Minibinder design against a cyanobacterial HicA family toxin

The target is a type II toxin-antitoxin system HicA family toxin from Cyanobacteriota.

Target sequence: MTASDDHKRIYQAIFENPPRADISWEQVLDLLRTCGVRLIENGGEDGQWIRVWCETRRANAILHRLEDQPCLSLLMVKAVRRFLITSGVQPPRNPNE

Starting binder sequence: MSEEEEEALVENIASTLGLKPGDRFLKRFKEVKKRAEEEGKSEEEMVKLIYKAFLEEKKKEEQ

In silico complex, binder last:
Amino acid sequence: MTASDDHKRIYQAIFENPPRADISWEQVLDLLRTCGVRLIENGGEDGQWIRVWCETRRANAILHRLEDQPCLSLLMVKAVRRFLITSGVQPPRNPNE
Amino acid sequence: MSEEEEEALVENIASTLGLKPGDRFLKRFKEVKKRAEEEGKSEEEMVKLIYKAFLEEKKKEEQ
């Protein structure tokens, strides 16, 4: 499976109803990076904080990844969903699609 | 962070937590920002504090 196909699948999964609890943090962060958004990752005593920012679309969010959780909480799925709606970013098309 | 970016962040956090965006949360944001500046905290530390403050507001509304 190509990275582009994986990103499309994760993008679609973020918008499913009811919200999914099995969406991987690493895949979501990869998706956001390829969408051309800025990520600022900071560790802390309560896990990792990821600020997501799209300069050209004036979208800004803060995500909180608890230390031992590989998947987004339902709250974080909603936060990412809202960011994607506000920013309008989408994964870039793969040339081989 | 510009004022426009701050307002977008406030709206994102409030909406994510199921809180109605509005002046109350902008006021809360300004309170947290002022305190963080007085304490010399970084922008990233300030953003964490804002998120936590909004979580507290969510818990109060649920009680």

Every complex described here is a model, and every binding outcome is predicted from such models rather than measured.

Trial 1. Computed against the starting binder, p.Asn12Asp/p.Glu43Tyr is negative for binding. In the starting design, Asn12 on helix 1 rests against target Ala61, and Glu43 on helix 3 forms a salt bridge with target Arg51. Tyrosine cannot supply that charge, while aspartate adds one beside a nonpolar contact. The variant cannot be placed reliably on the target, so the starting binder remains the working design.

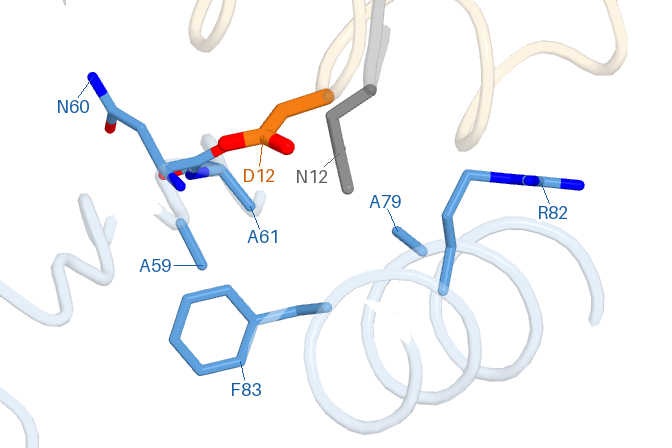
Binder p.Asn12Asp overlaid on the earlier pose, with the old side chain gray, the new one orange, and target residues including Ala61, Ala79 and Arg82 blue. Each close-up shows one of several predicted models, with close polar atoms joined by dashes; some don't hold up in repeat predictions, and the text doesn't count them.

Trial 2. Our model estimates that p.Leu9Ile/p.Glu43Lys greatly diminishes binding. Binder Leu9 on helix 1 lies along the target strand at Asn60, Ala61 and Ile62. Isoleucine branches closer to the backbone and may fit there less well, while lysine puts a like charge opposite target Arg51. No dependable complex emerges, and neither substitution is kept.

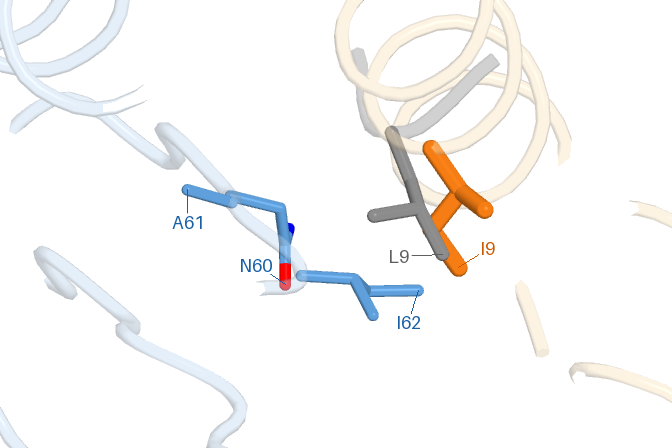
Binder p.Leu9Ile beside target Asn60, Ala61 and Ile62.

Trial 3. If p.Glu43Asp/p.Val47Ala is engineered into the binder, the target is predicted to find it a much tighter partner. Both helix 3 side chains shrink but keep their partners: Asp43 pairs with target Arg51, and Ala47 touches target Ile62. Binder Glu5 trades its contacts with target Trp53 for a salt bridge to Arg51, while binder Ala8 and Glu44 gain packing against target Ala59 and Arg51, respectively. Smaller side chains may let the helices settle more snugly, though neither substitution is tested alone. Both enter the working design.

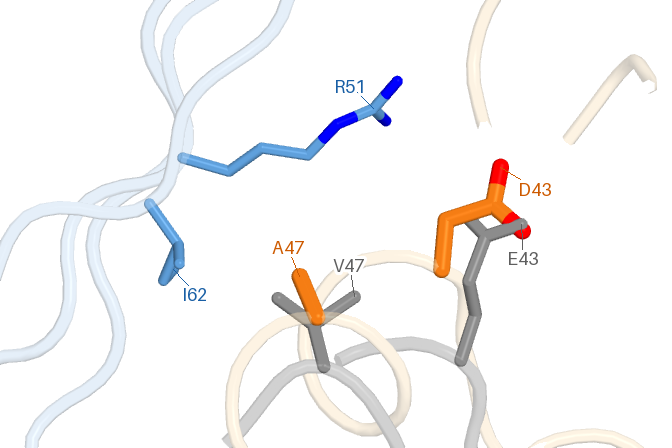
Binder p.Glu43Asp/p.Val47Ala with target Arg51 and Ile62.

Trial 4. Computed against the working design, p.Glu4Arg/p.Lys48Pro is strongly negative for binding. Binder Glu4 forms a salt bridge with target Arg58, and binder Lys48 leans on target Trp49. Arginine reverses the charge at the first site, and proline probably distorts helix 3 at the second. The variant has no clear binding mode and is dropped.

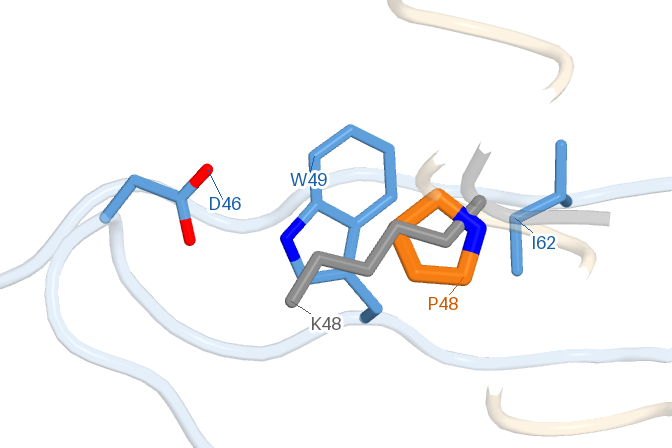
Binder p.Lys48Pro overlaid on the earlier pose, near target Asp46, Trp49 and Ile62.

Trial 5. Our model estimates that p.Glu4Asp/p.Ala47Leu sharply diminishes binding. Aspartate keeps the charge that pairs with target Arg58 but has less reach. Leucine adds bulk where binder Ala47 already meets target Ile62, which could hold helix 3 away from the strand. The variant's placement is too uncertain to confirm either idea, and the working design stands.

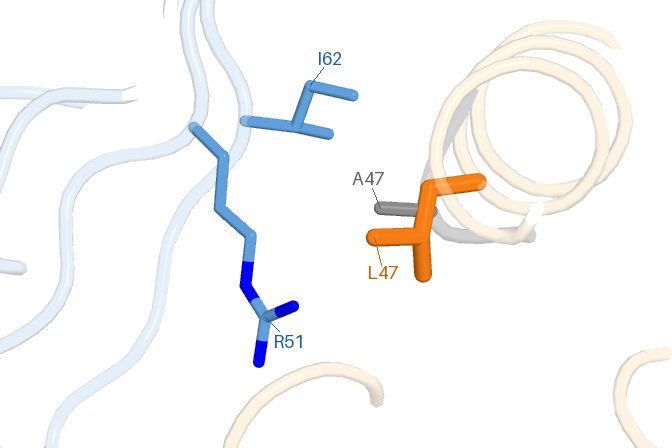
Binder p.Ala47Leu with target Arg51 and Ile62.

Trial 6. With p.Ala8Ser/p.Ala47Ile built in, the binder is expected to be a much looser partner. Its Ala8 and Ala47 make small nonpolar contacts with target Ala59 and Ile62, respectively. Serine brings a hydroxyl to the first, and isoleucine may crowd the second. The model finds no convincing arrangement, so both alanines stay.

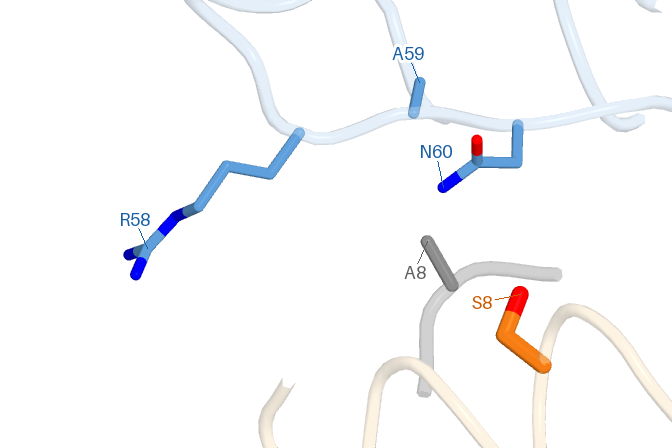
Binder p.Ala8Ser beside target Arg58, Ala59 and Asn60.

Trial 7. Computed against the working design, p.Glu44Leu is positive for binding. Binder Glu44 on helix 3 touches target Ile40 and forms a salt bridge with Arg51. Leucine gives up that charge pair but spreads across the target's strands, contacting Ile40, Glu41, Asn42, Trp49, Ile50 and Arg51. Binder Asp43 also adds packing to its own salt bridge with Arg51. Broad nonpolar coverage appears to be worth more here than another acid, and Leu44 is carried forward.

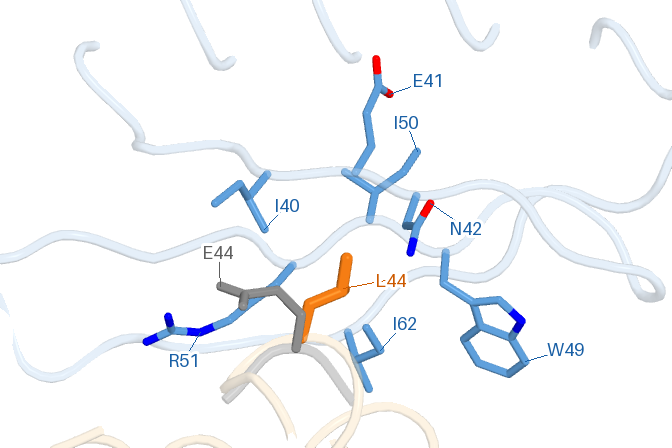
Binder p.Glu44Leu among target residues including Ile40, Asn42, Trp49 and Arg51.

Trial 8. Our model estimates that p.Leu44Phe diminishes binding. The ring covers most of leucine's patch, missing target Glu41, and binder Lys48 newly reaches target Ile62. However, binder Asp43 loses both its packing and its salt bridge with target Arg51. The larger, more rigid side chain seems to fit only at its neighbor's expense, so Leu44 stays.

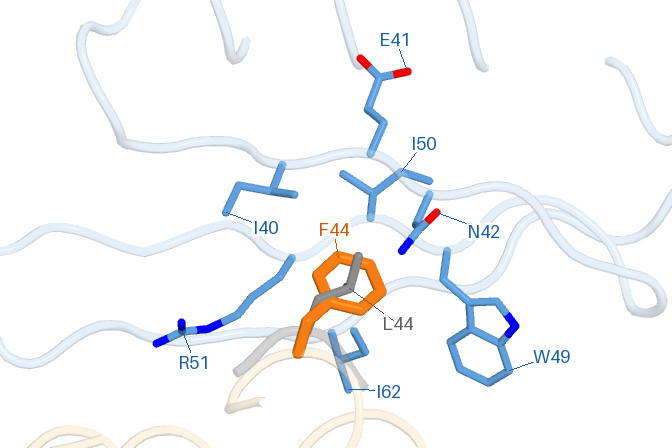
Binder p.Leu44Phe with target residues including Ile40, Glu41, Trp49 and Arg51.

Trial 9. If p.Met1Thr/p.Leu9Thr is introduced, the target is predicted to find the binder a far looser partner. Met1, at the binder's N-terminus, touches target Arg51, while binder Leu9 covers target Asn60, Ala61 and Ile62. Threonine is shorter and more polar than either and probably leaves these surfaces less well covered. The variant does not dock reliably and is discarded.

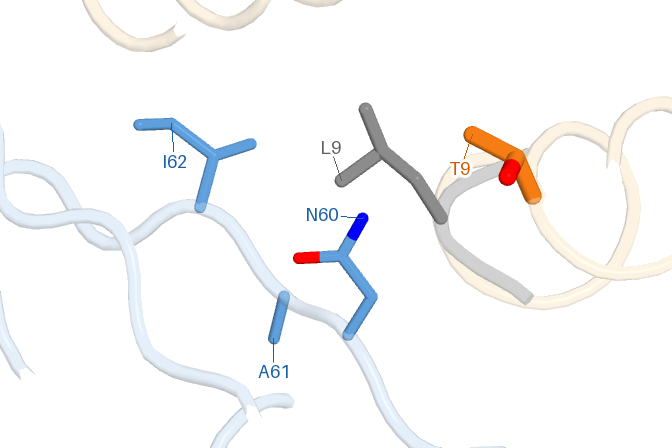
Binder p.Leu9Thr overlaid on the earlier pose, beside target Asn60, Ala61 and Ile62.

Trial 10. The computed effect of p.Glu4Leu/p.Tyr51Gln on the working design is strongly negative for binding. Binder Glu4 by now only grazes target Arg58, whereas binder Tyr51 on helix 3 nestles against target Trp49, Ile62 and Met76. Taking the ring from that hydrophobic cluster is the likelier cause, although the paired substitutions and an uncertain complex leave this open. Neither is kept.

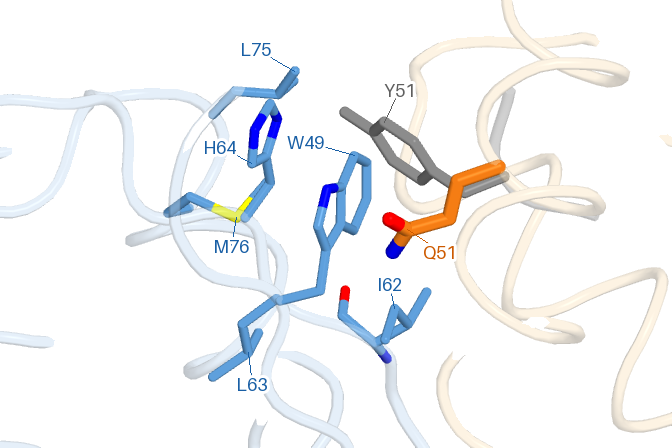
Binder p.Tyr51Gln overlaid on the earlier pose, with target residues including Trp49, Ile62 and Met76.

Trial 11. Our model estimates that p.Lys48Tyr/p.Lys52Phe greatly diminishes binding. Both binder lysines lie against target Trp49, and Lys52 also pairs with Asp46 in a target loop. Lysine offers a flexible hydrocarbon stem to the tryptophan and a positive tip to the acid. Aromatic rings lack that charge and may be too bulky here. No trustworthy complex results, and the lysines remain.

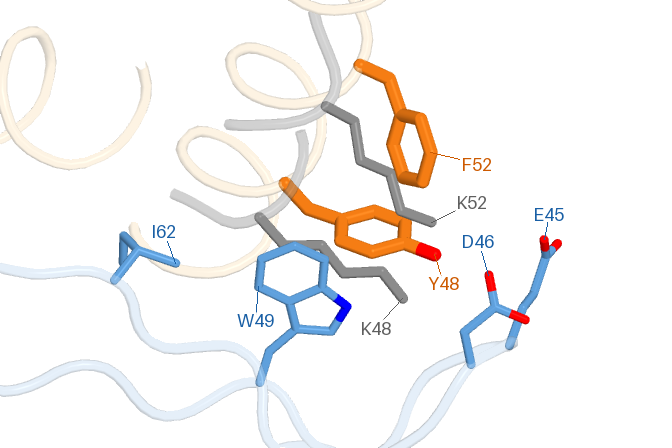
Binder p.Lys48Tyr/p.Lys52Phe near target Glu45, Asp46, Trp49 and Ile62.

Trial 12. With p.Asp43Tyr/p.Leu44Lys engineered in, the binder is expected to be a much looser partner. Tyrosine removes the acid that pairs with target Arg51, and lysine brings a positive charge to the patch leucine covers, which includes that same arginine. Lost attraction and added repulsion could both contribute. The model cannot position the variant with confidence, and the working design is unchanged.

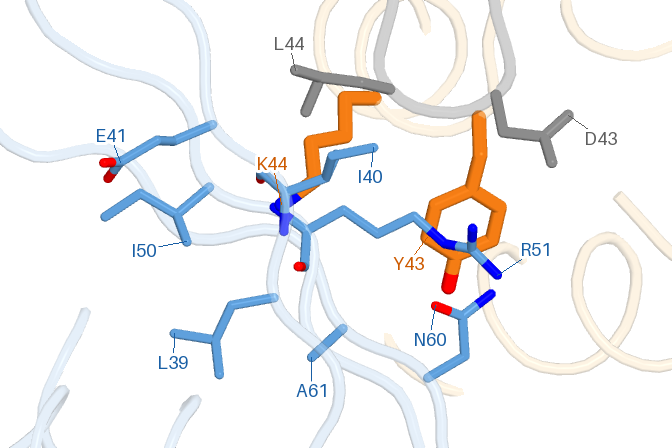
Binder p.Asp43Tyr/p.Leu44Lys overlaid on the earlier pose, with target residues including Ile40, Glu41 and Arg51.

Trial 13. Computed against the working design, p.Leu44Asn/p.Ala47Ser is negative for binding. Binder Asn44 hydrogen bonds to the backbone of target Asn42 and Gly43, but of leucine's patch it covers only Asn42 and Trp49. Binder Ser47 keeps target Ile62 and adds Trp49. Other gains include a salt bridge from binder Lys48 to target Asp46 and a hydrogen bond from binder Tyr51 to the target Ile62 backbone. Meanwhile, binder Ile13 and Asp43 lose target Ile62 and Arg51, respectively. The new polar contacts apparently do not repay these losses, and the variant is set aside.

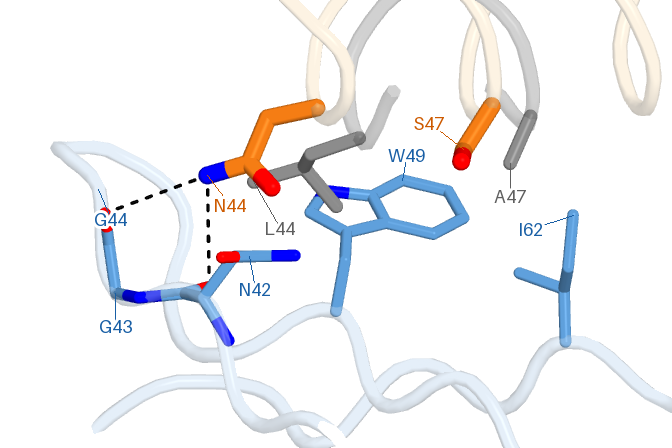
Binder p.Leu44Asn/p.Ala47Ser, with the old binder overlaid on the new pose, near target Asn42, Gly43, Gly44, Trp49 and Ile62.

Trial 14. Our model estimates that p.Glu7Val/p.Tyr51Gly sharply diminishes binding. Binder Glu7 has no consistent partner on the target at this stage. Glycine at position 51 removes the whole side chain facing target Trp49, Ile62 and Met76, and may also loosen helix 3. As in trial 10, no clear binding mode remains, which points to Tyr51 without isolating it. Both substitutions are dropped.

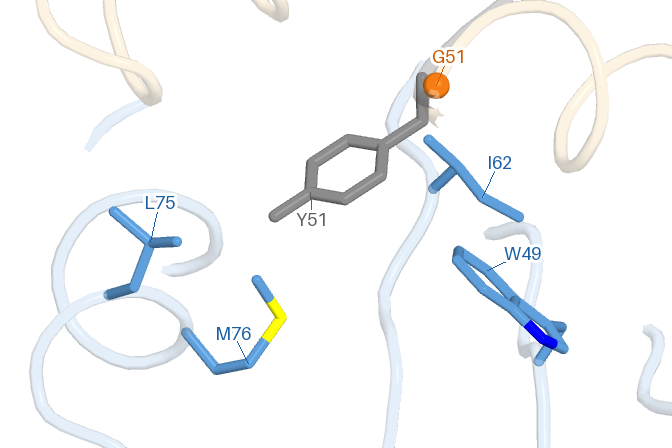
Binder p.Tyr51Gly overlaid on the earlier pose, with target Trp49, Ile62, Leu75 and Met76.

Trial 15. If p.Leu44Glu/p.Ala47Ile is engineered into the binder, the target is predicted to find it a far looser partner. Restoring Glu44 gives up leucine's broad contact, but that alone does not explain why this variant cannot be docked reliably. It differs only by Ile47 from the design adopted in trial 3, which has a defined interface. Isoleucine is therefore poorly tolerated at this position, probably because it crowds target Ile62. Leu44 and Ala47 stay.

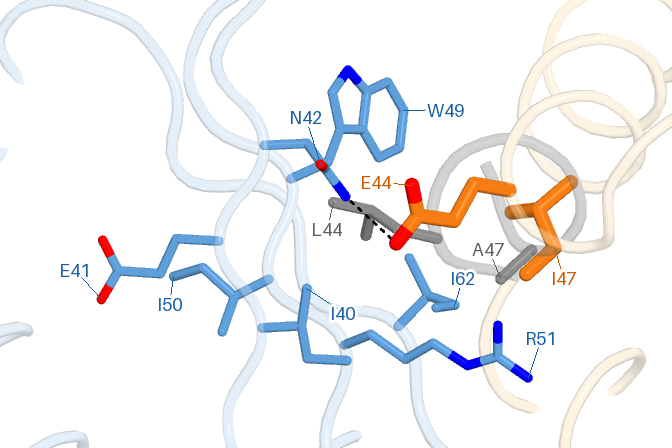
Binder p.Leu44Glu/p.Ala47Ile with target residues including Ile40, Trp49, Arg51 and Ile62.

Trial 16. The computed effect of p.Glu11Leu/p.Leu44Phe on the working design is negative for binding. Binder position 11 makes no lasting target contact with either side chain. Phe44 covers much of leucine's patch, exchanging target Ile50 for Ile62, but binder Glu5 and Asp43 both lose their salt bridges to target Arg51. This echoes trial 8 and again suggests that the ring disturbs pairing at the arginine. The variant is not kept.

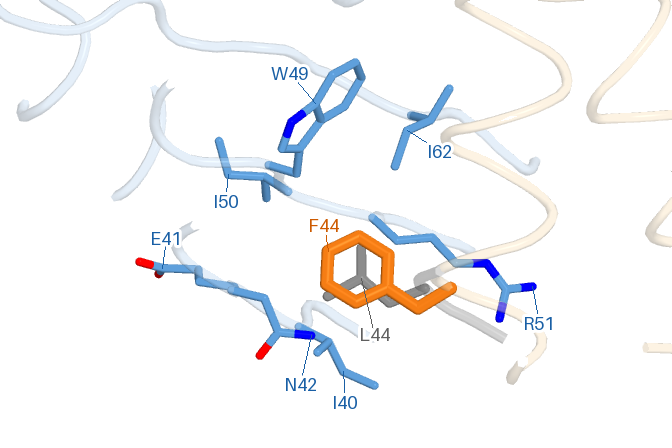
Binder p.Leu44Phe among target residues including Trp49, Ile50, Arg51 and Ile62.

Trial 17. Our model estimates that p.Thr16Ile/p.Lys48Leu greatly diminishes binding. Binder Thr16 on helix 1 meets Leu75 and Ala79 on a target helix, and binder Lys48 flanks target Trp49. More hydrophobic side chains might seem suited to both sites, yet the variant finds no reliable fit. The contacts do not explain why, and the working design stands.

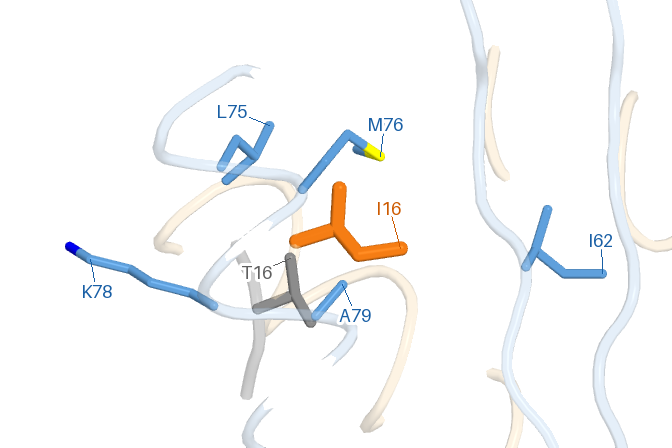
Binder p.Thr16Ile near target residues including Leu75, Lys78 and Ala79.

Trial 18. With p.Glu6Arg/p.Asn12Asp built in, the binder is expected to be a much looser partner. Binder Glu6 only brushes target Asn60, but binder Asn12 touches target Ala61 and, in the working design, hydrogen bonds to the backbone of target Ala79. Aspartate lacks the amide's hydrogen bond donor and may be costly to bury. Both variants carrying Asp12, here and in trial 1, lack a dependable placement, though each has another substitution too. This pair is discarded.

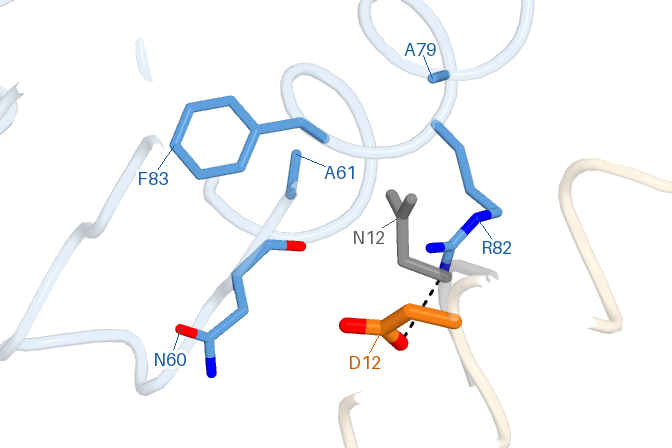
Binder p.Asn12Asp with target Asn60, Ala61, Ala79, Arg82 and Phe83.

Trial 19. Computed against the working design, p.Pro21Leu/p.Lys60Glu is positive for binding. Binder position 21 lies in a loop and position 60 on helix 3, and neither has a steady contact with the target before or after. The contacts therefore do not explain the gain, although an effect on the binder's own fold or overall charge is possible. Both substitutions are carried forward.

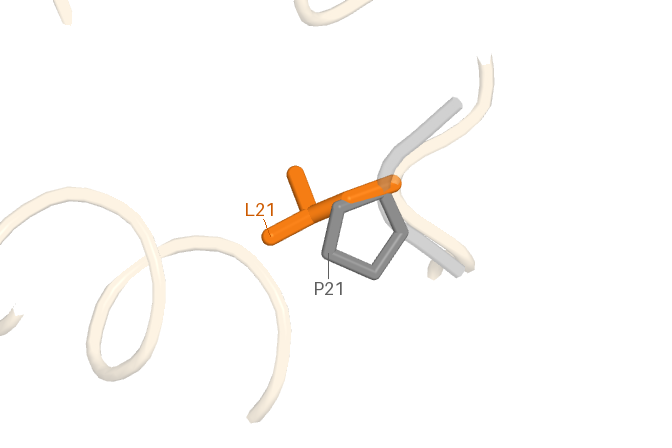
Binder p.Pro21Leu, with no target residue close enough to be drawn.

The best design overall is that of trial 19, which carries p.Pro21Leu/p.Glu43Asp/p.Glu44Leu/p.Val47Ala/p.Lys60Glu. It is predicted to bind far better than the starting binder, and its interface is modelled with confidence.

Final binder sequence: MSEEEEEALVENIASTLGLKLGDRFLKRFKEVKKRAEEEGKSDLEMAKLIYKAFLEEKKEEEQ

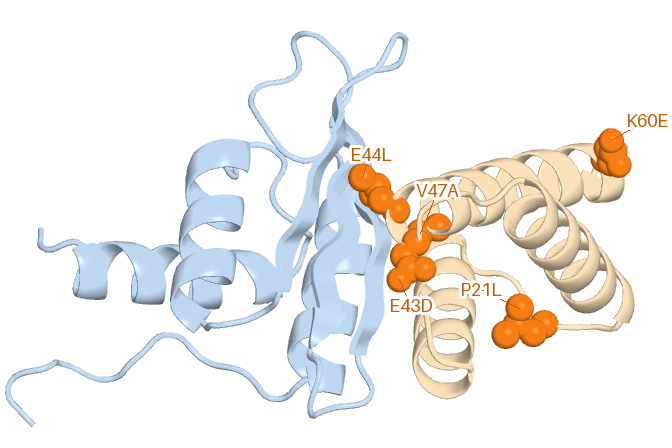
The whole final complex, with the target pale blue, the binder pale orange and the side chains that differ from the start as orange spheres.

The predictions favor a binder whose helices 1 and 3 fit closely around target Ile62. On helix 3, they favor leucine at 44 to cover the target strands bearing Ile40, Trp49 and Arg51, a small alanine at 47 against target Ile62, and an aromatic Tyr51 against target Trp49, Ile62 and Met76. On helix 1, the favored design keeps a small Ala8 and nonpolar Leu9 and Ile13 along the target strand from Ala59 to Ile62. Its neutral, polar Asn12, Ser15 and Thr16 meet the target helix around Leu75, Ala79 and Arg82.

Around this core, the predictions favor complementary charges. In the final model, binder Glu5 and Asp43 pair with target Arg51, binder Glu7 and Glu11 with target Arg58, and binder Lys52 with target Asp46, while binder Lys48 and Lys52 both lie against target Trp49.

The clearest things to avoid in the binder are isoleucine at 47 and replacement of Leu44 with phenylalanine or glutamate. The predictions also disfavor variants that put leucine at 47, remove the acid at 43, introduce Asp12, or replace Leu9, Lys48 or Tyr51, although that evidence comes from paired substitutions. Added hydrophobicity at the interface appears to help only where the side chain fits and leaves the neighboring salt bridges intact.